# Side-chain swaps in an antibody against a bacterial multi-ubiquitin domain-containing protein

Target sequence: MDKDKVKEIVFFIDKEQFKSTKQHLSVREILQDYAKEDPNETTLVLRKGNDLHKYTNLDEVITLENGMKFIAYHNGPTPVS

Starting antibody Fv: VH: QVQLVQSGAEVKKPGSSVKVSCKASGGTSGLRLISWVRQAPGQGLEWMGWIFASLDETNYAQKFQGRVIITADESSNTAYMELNSLKSEDTAVYYCAKGFHDTELEGGRLKLKLKVIWGQGTMVTVSS VL: DIVLTQTPLSLPVSLGDQASISCRSSQSLLHSNGNTYLHWYLQKPGQSPKLLIYKVSNRASGVPDRFSGSGSGTDFTLKISRVEAEDLGVYFCSQGTHGPPNTFGAGTKLELK

Folding the sequences together gives this model.
């Protein structure tokens, strides 16, 4: 029954909604493939209520949970200049 | 597919204010970081500031500090630039712009490439 | 603020010519992260600017290979190997390394003789 359905995990980057059929994504994948940002010029941040968690390792694997709220924060020069 | 559509041209008197809108549409990228750049007639480009919409975080060029207010409404996917205390030298076309990166195949290798989208521009004329 | 000085300000050409445009920065554009945020835009009459080259030498999507960028530090060059009619317009360099503010060169108008 559940084997025949692919679970979609809903998460957010900068208030934009995304869906993934993979529960495990690297920091790099979230920034590059979903946020459409250069991973070397952005920092992925997880917002949990009032707490912010910065990810400093692009190869760290995140176990996605429904409703996760990320920020793709620019940590250097902006794309438009 | 992604477009930035700006509000129409405006004619203003010195000392008044203008508020230009910039709506992101077509695609799913949202506002994220929106930059504002202006161009006086026959002149070059001048960066005014940016907003990072999800944090309501702004940076303004020193020249405009105190006169410019950049805001965003994420529910309507629209950014705004308000310029106060207008002078004749503020006559210009005002642009919004945003960047994003896509992975593309180039020369047999996957490369992360920058794309920049500009609004069509909004002419603001300041005259008595 | 970082000043970008473009030369020439006007570049008359015939179609098929090679064109070369210089951008000189008042300070090095090498960022502490190892990148150089020097970009080139083309603005055709009545249009918004369009990105041609980013971070010195990377062509933007859809930009023909007759466009190339080079340079480092304070001195940068945009070259067009064979000018076509669609290449006419105003070319701007810009820098993001030392923003805010980001700054632009005054532009180089590529026009027919």
């Amino acid at each position: 029954m559940d084997k025949d359905k692919v679970k979609e995990i809903v998460f957010f980057i900068d208030k934009e909604q995304f869906k993934s059929t993979k529960q495990h994504l690297s920091v790099r994948e979230i920034l590059q493939d979903y946020a459409k940002e250069d991973p070397n010029e952005t920092t992925l941040v997880l917002r949990k209520g009032n707490d912010l968690h910065k990810y400093t390792n692009l190869d760290e694997v995140i176990t996605l949970e429904n409703g996760m709220k990320f920020i793709a924060y620019h940590n250097g020069p902006t794309p438009v200049s | 597919q992604v477009q930035l559509v700006q509000s129409g041209a405006e004619v203003k008197k010195p000392g008044s204010s203008v508020k230009v809108s910039c709506k992101a549409s077509g695609g799913t990228s949202g506002l994220r970081l929106i930059s504002w750049v202006r161009q006086a007639p026959g002149q070059g480009l001048e960066w005014m500031g940016w907003i990072f919409a999800s944090l309501d975080e702004t940076n303004y060029a020193q020249k405009f500090q105190g006169r410019v207010i950049i805001t965003a409404d994420e529910s309507s996917n629209t950014a705004y630039m308000e310029l106060n205390s207008l002078k004749s030298e503020d006559t210009a076309v005002y642009y919004c712009a945003k960047g994003f990166h896509d992975t593309e195949l180039e020369g047999g290798r996957l490369k992360l490439k920058l794309k920049v989208i500009w609004g069509q521009g909004t002419m603001v004329t300041v005259s008595s | 603020d970082i000043v970008l000085t473009q030369t020439p300000l006007s570049l008359p050409v015939s179609l098929g010519d090679q064109a070369s445009i210089s951008c000189r920065s008042s300070q090095s554009l090498l960022h502490s992260n190892g990148n150089t945020y020097l970009h080139w835009y083309l603005q055709k009459p009545g249009q918004s600017p369009k990105l041609l080259i980013y971070k010195v030498s990377n062509r933007a999507s859809g930009v023909p290979d007759r466009f190339s960028g080079s340079g480092s530090g304070t001195d940068f060059t945009l070259k067009i190997s064979r000018v076509e009619a669609e290449d006419l317009g105003v070319y701007f360099c810009s820098q993001g390394t030392h923003g805010p503010p980001n700054t632009f060169g005054a532009g180089t108008k590529l026009e027919l003789k």

The site on this multi-ubiquitin domain-containing protein has charged patches (D14 to E16 and K36 to E41), a strand bearing I71, Y73 and H74, and a tail running from P77 to S81. Antibody residues are marked VH or VL and numbered sequentially along each chain.

All structures and outcomes here are a model's predictions, plausible but untested by experiment. Each mutant is compared with the parent sequence, the best design up to that point.

## 1. What does VH H101D do?

Result: It comes out far behind in the prediction. In CDR-H3, the histidine shares a backbone hydrogen bond with target K36 and rests against target E37 and D38. These acids may repel aspartate, though the mutant cannot be placed reliably.

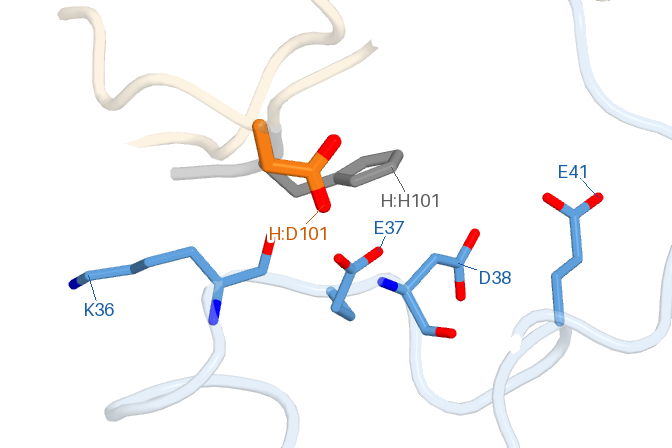
VH H101D, with the old side chain in gray, the new in orange, and target K36, E37, D38 and E41 in blue. Each close-up shows one of several predicted models, with close polar atoms joined by dashes; some don't hold up in repeat predictions, and the text doesn't count them.

## 2. How does VH G30S fare?

Result: The swap is predicted to be harmless, without benefit. The CDR-H1 glycine grazes target E16, whereas serine hydrogen-bonds to the target D14 backbone. VH F52 and S54 stop packing against that aspartate, perhaps cancelling the gain.

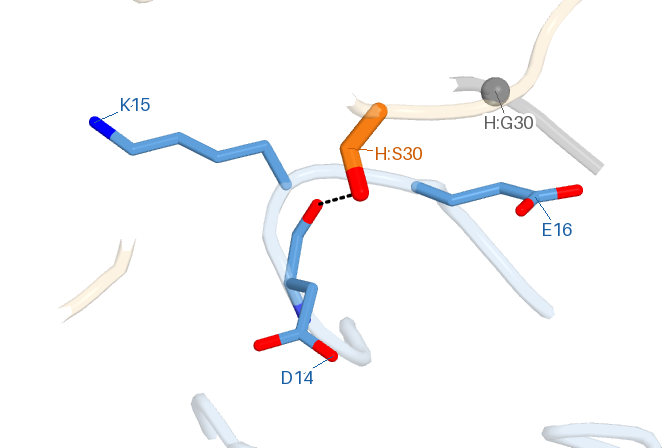
VH G30S beside target D14, K15 and E16.

## 3. What happens with VH F52Y?

Result: It underperforms in silico. The CDR-H2 ring still lies against target I71 and Y73, and adds hydrogen bonds to target D14 and the A72 backbone. Accommodating the hydroxyl may disturb other loops, since VH D102 loses its salt bridge to target K36.

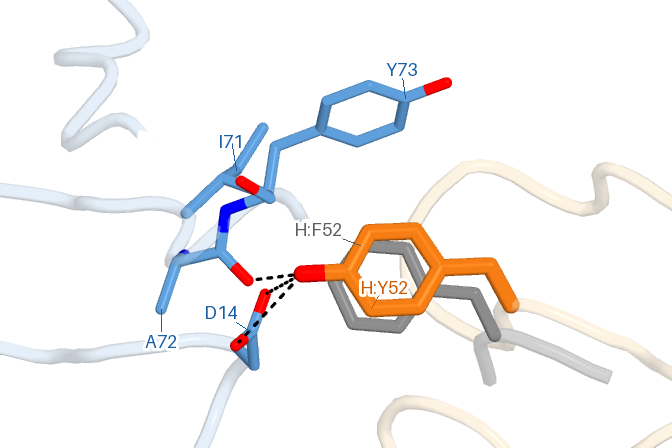
VH F52Y with target D14, I71, A72 and Y73.

## 4. What about VH L33N + VL G96R + VL N102E?

Result: The mutant is much less likely to bind, by the model. VH N33 trades leucine's contacts with target H74 and T78 for P79. In CDR-L3, arginine hydrogen-bonds to the target's tail, while glutamate loses asparagine's bond to the target V80 backbone. New charges may suit this largely nonpolar tail poorly, but no swap is isolated.

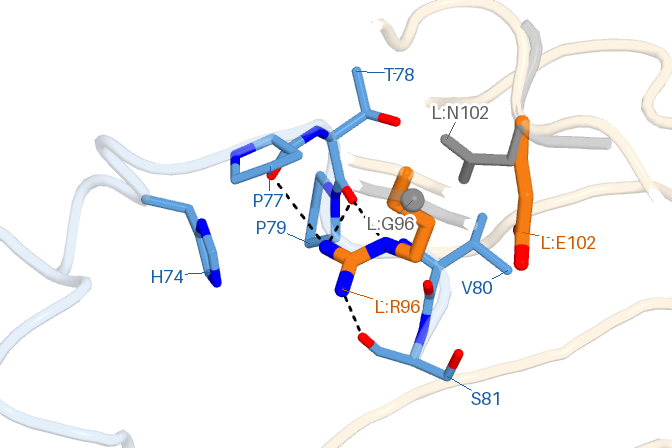
VL G96R + VL N102E around target H74 and P77 to S81.

## 5. How does VH W50H + VH E57I + VL Y37R compare?

Result: The combination is predicted to be very harmful. Histidine offers target T78 a smaller ring, and isoleucine cannot keep glutamate's hydrogen bond to target Y73. Arginine forms a salt bridge with target E41, but the antibody shifts position, making blame hard to assign.

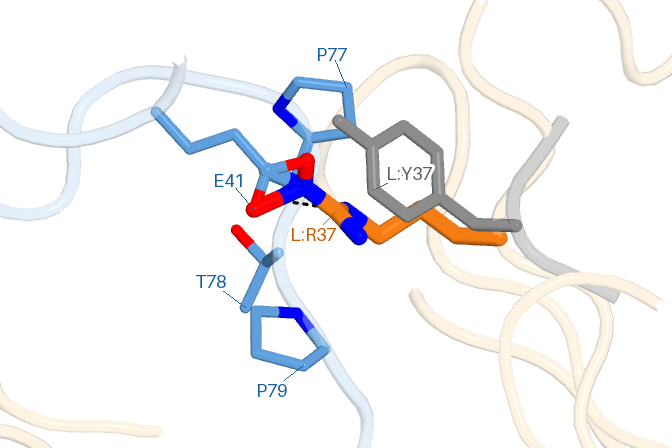
VL Y37R near target E41 and P77.

## 6. What follows from VH T28S + VH R32K + VH L33W?

Result: This CDR-H1 mutant comes out behind in the prediction. Serine gains a hydrogen bond to target E16, and tryptophan covers target Y73 and H74. Arginine had salt bridges to target D14, E16 and E37, of which lysine keeps only the last, a plausible cost.

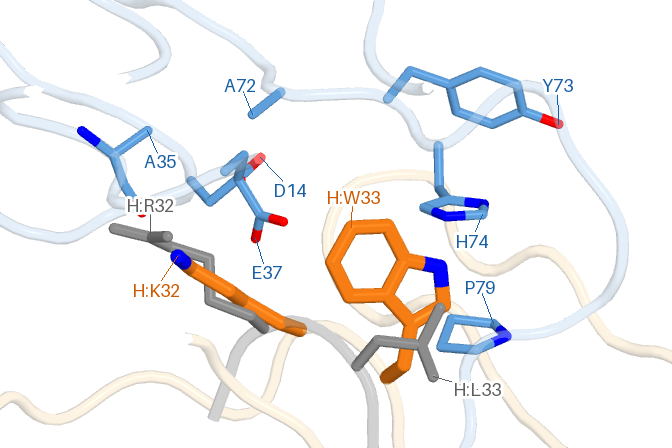
VH R32K + VH L33W with target D14, E37, Y73 and H74.

## 7. What does VH T103Y do?

Result: It performs about like the parent sequence in silico. Threonine only skims target Q32, while tyrosine hydrogen-bonds to target D33 and leans on K36. Its CDR-H3 neighbours lose contact with target Q32 and D38, possibly evening things out.

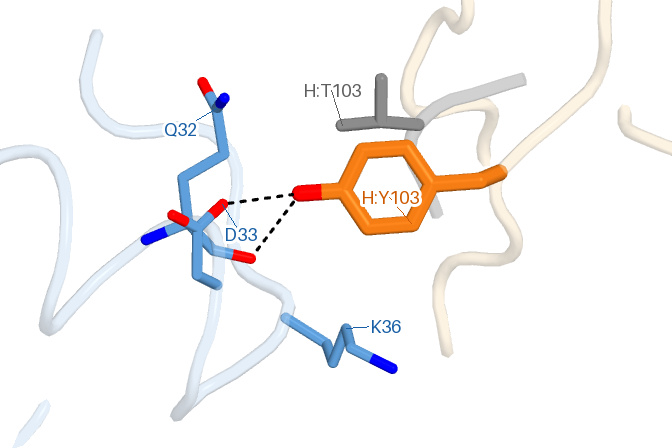
VH T103Y beside target Q32, D33 and K36.

## 8. How does VH S29T + VH L55S + VH L112S fare?

Result: It underperforms badly in silico. Threonine preserves the backbone bond to target E16. Neither serine replaces the packing of VH L55 on target I71 and Y73, or of VH L112 on target Q32 and D38, so lost nonpolar bulk is a likely cause.

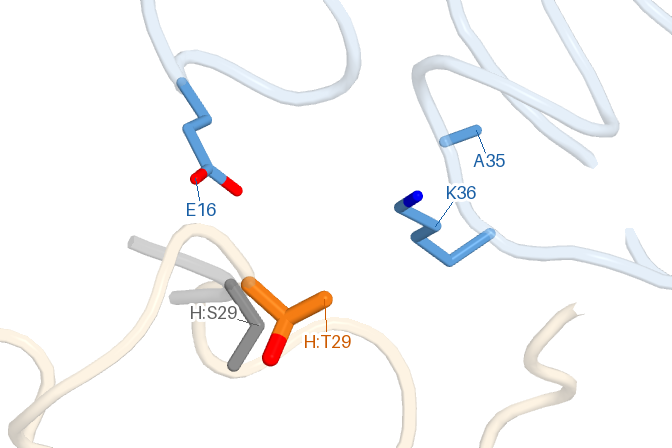
VH S29T with target E16, A35 and K36.

## 9. What happens with VH G99P?

Result: It comes out ahead in the prediction and becomes the parent sequence. The CDR-H3 glycine hardly reaches the target's tail, but proline sits against target T78 and V80. VH S35 and W47 also gain hydrogen bonds to the target V80 backbone. Proline probably fills space and stiffens the loop.

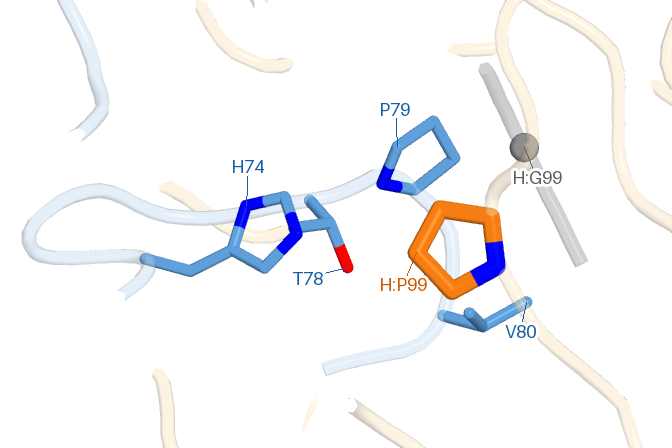
VH G99P near target T78, P79 and V80.

## 10. What about VH T28R?

Result: Binding is about as likely as before, by the model. The CDR-H1 threonine hydrogen-bonds to target E16, whereas arginine lies against target K36, apparently an even exchange.

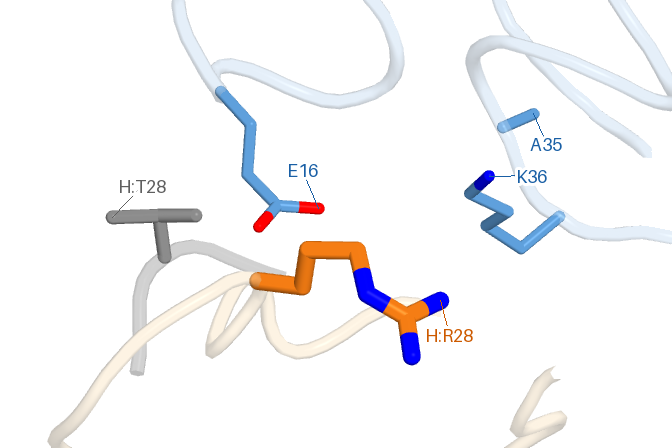
VH T28R beside target E16, A35 and K36.

## 11. How does VH L112Q + VL Y37W + VL Y54I compare?

Result: It falls far behind in the prediction. Glutamine drops leucine's contact with target Q32. Tryptophan stays on target P77 but loses tyrosine's hydrogen bond to E41, and the framework isoleucine gives up a faint contact with target P79. These modest losses may add up.

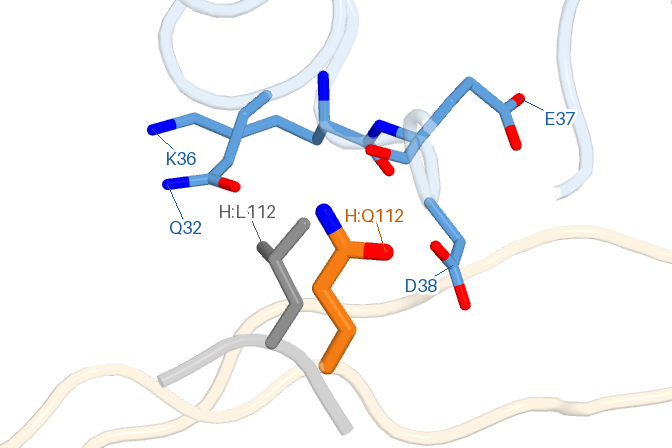
VH L112Q with target Q32, K36, E37 and D38.

## 12. What does VH F52V do?

Result: The swap is predicted to be harmful. Phenylalanine spans target I71 and Y73, while valine reaches only Y73 and is probably too short to cover this strand.

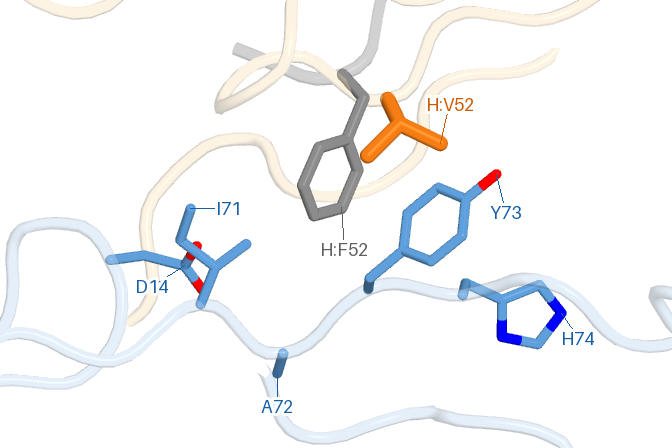
VH F52V near target I71, Y73 and H74.

## 13. How does VH L55M fare?

Result: It draws level in the prediction. Methionine meets target I71 and Y73 as leucine does, suggesting that either nonpolar side chain serves at this CDR-H2 position.

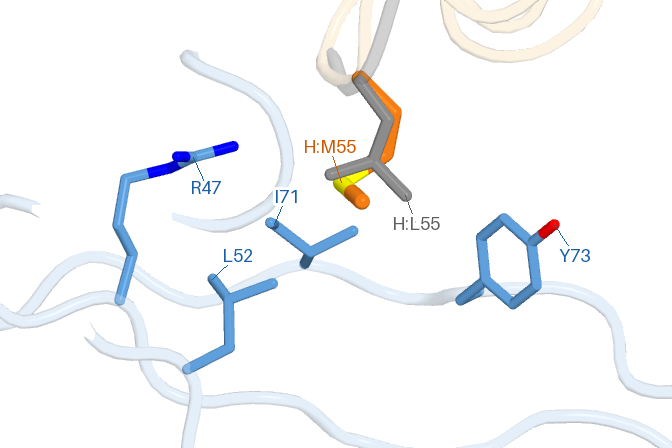
VH L55M among target R47, L52, I71 and Y73.

## 14. What follows from VH F52Q + VL G96T + VL N102Y?

Result: The mutant outperforms the parent sequence in silico and replaces it. Glutamine leaves target I71 but keeps Y73 and hydrogen-bonds to the H74 backbone. Where glycine offered little, threonine nestles against the target's tail and bonds to its T78 backbone. Tyrosine trades asparagine's backbone bond at target P79 for one at S81. Neutral polar groups seem to suit this exposed backbone, though the credit belongs to the set.

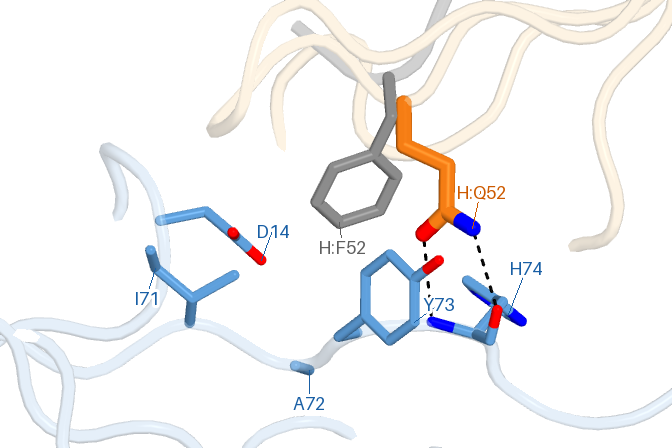
VH F52Q with target I71, Y73 and H74.

## 15. What about VH S29V + VH R32S + VH S54F?

Result: Binding becomes far less likely, by the model. Valine remains marginal beside target E16. Removing arginine erases the salt bridges to target D14, E16 and E37, and phenylalanine forfeits serine's hydrogen bond to target D14. Leaving these acids without their partners probably costs most.

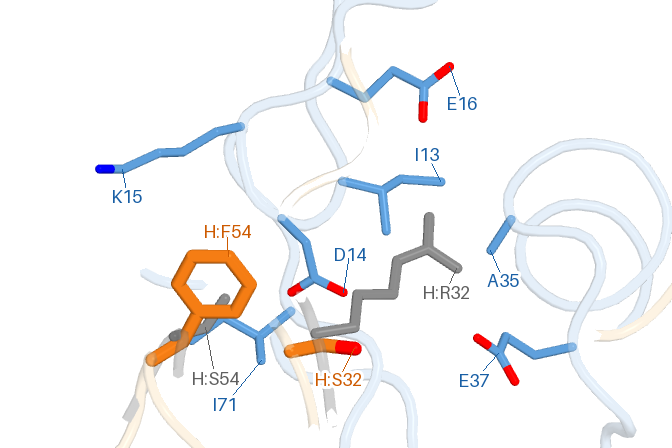
VH R32S + VH S54F beside target D14, E16, E37 and I71.

## 16. How does VH A53G + VH H101P + VL Y102F compare?

Result: Together they are predicted to be strongly harmful. Proline and phenylalanine retain packing but lose hydrogen bonds to the target backbone at K36 and S81, respectively, which may explain the drop. Glycine, like alanine, makes no lasting contact, though it could loosen CDR-H2.

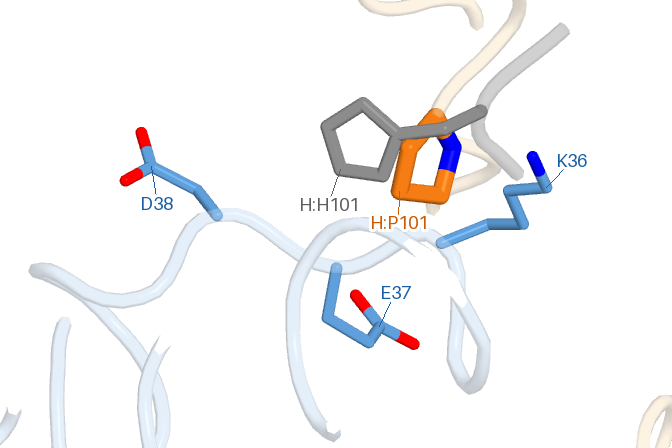
VH H101P near target K36, E37 and D38.

## 17. What happens with VL Y37K?

Result: It is predicted to be harmless, and the parent sequence stands. The CDR-L1 tyrosine hydrogen-bonds to target E41 and rests on P77. Lysine engages the same residues through a salt bridge and a backbone hydrogen bond, seemingly of similar worth.

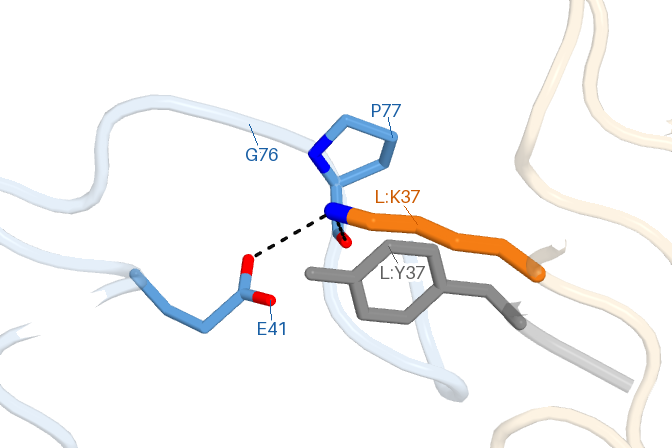
VL Y37K with target E41, G76 and P77.

## What does this target want from a binder?

The best design carries VH F52Q + VH G99P + VL G96T + VL N102Y. It comes out far ahead of the start in the prediction, with a confidently modelled interface.

Final sequence: VH: QVQLVQSGAEVKKPGSSVKVSCKASGGTSGLRLISWVRQAPGQGLEWMGWIQASLDETNYAQKFQGRVIITADESSNTAYMELNSLKSEDTAVYYCAKPFHDTELEGGRLKLKLKVIWGQGTMVTVSS VL: DIVLTQTPLSLPVSLGDQASISCRSSQSLLHSNGNTYLHWYLQKPGQSPKLLIYKVSNRASGVPDRFSGSGSGTDFTLKISRVEAEDLGVYFCSQTTHGPPYTFGAGTKLELK

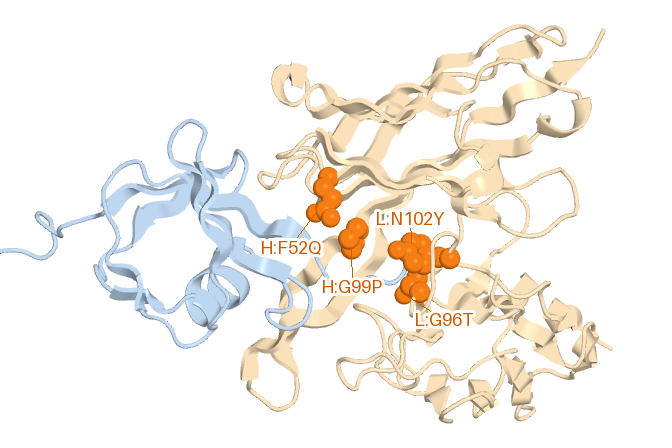
The final complex, with the target pale blue, the antibody pale orange and the side chains changed from the start as orange spheres.

Around the target's tail, the predictions favor uncharged residues that pack closely or hydrogen-bond to backbone. VH P99 helps on its own, while VL T96 and VL Y102 are supported as a set with VH Q52.

At the target's acidic patches, they favor VH R32 facing D14, E16 and E37, VH H101 beside K36 and E37, and tyrosine or lysine at VL 37 facing E41. Along the target's I71 to H74 strand, they favor leucine or methionine at VH 55. At VH 52, phenylalanine is preferred to tyrosine or valine, and glutamine works alongside its VL partners.

The predictions argue most directly against aspartate at VH 101. With less certainty, because the swaps come in groups, they also discourage replacing VH R32, shrinking VH L55 or VH L112, putting charges in CDR-L3 beside the tail, and removing the hydrogen-bonding groups of VH H101 and VL Y102.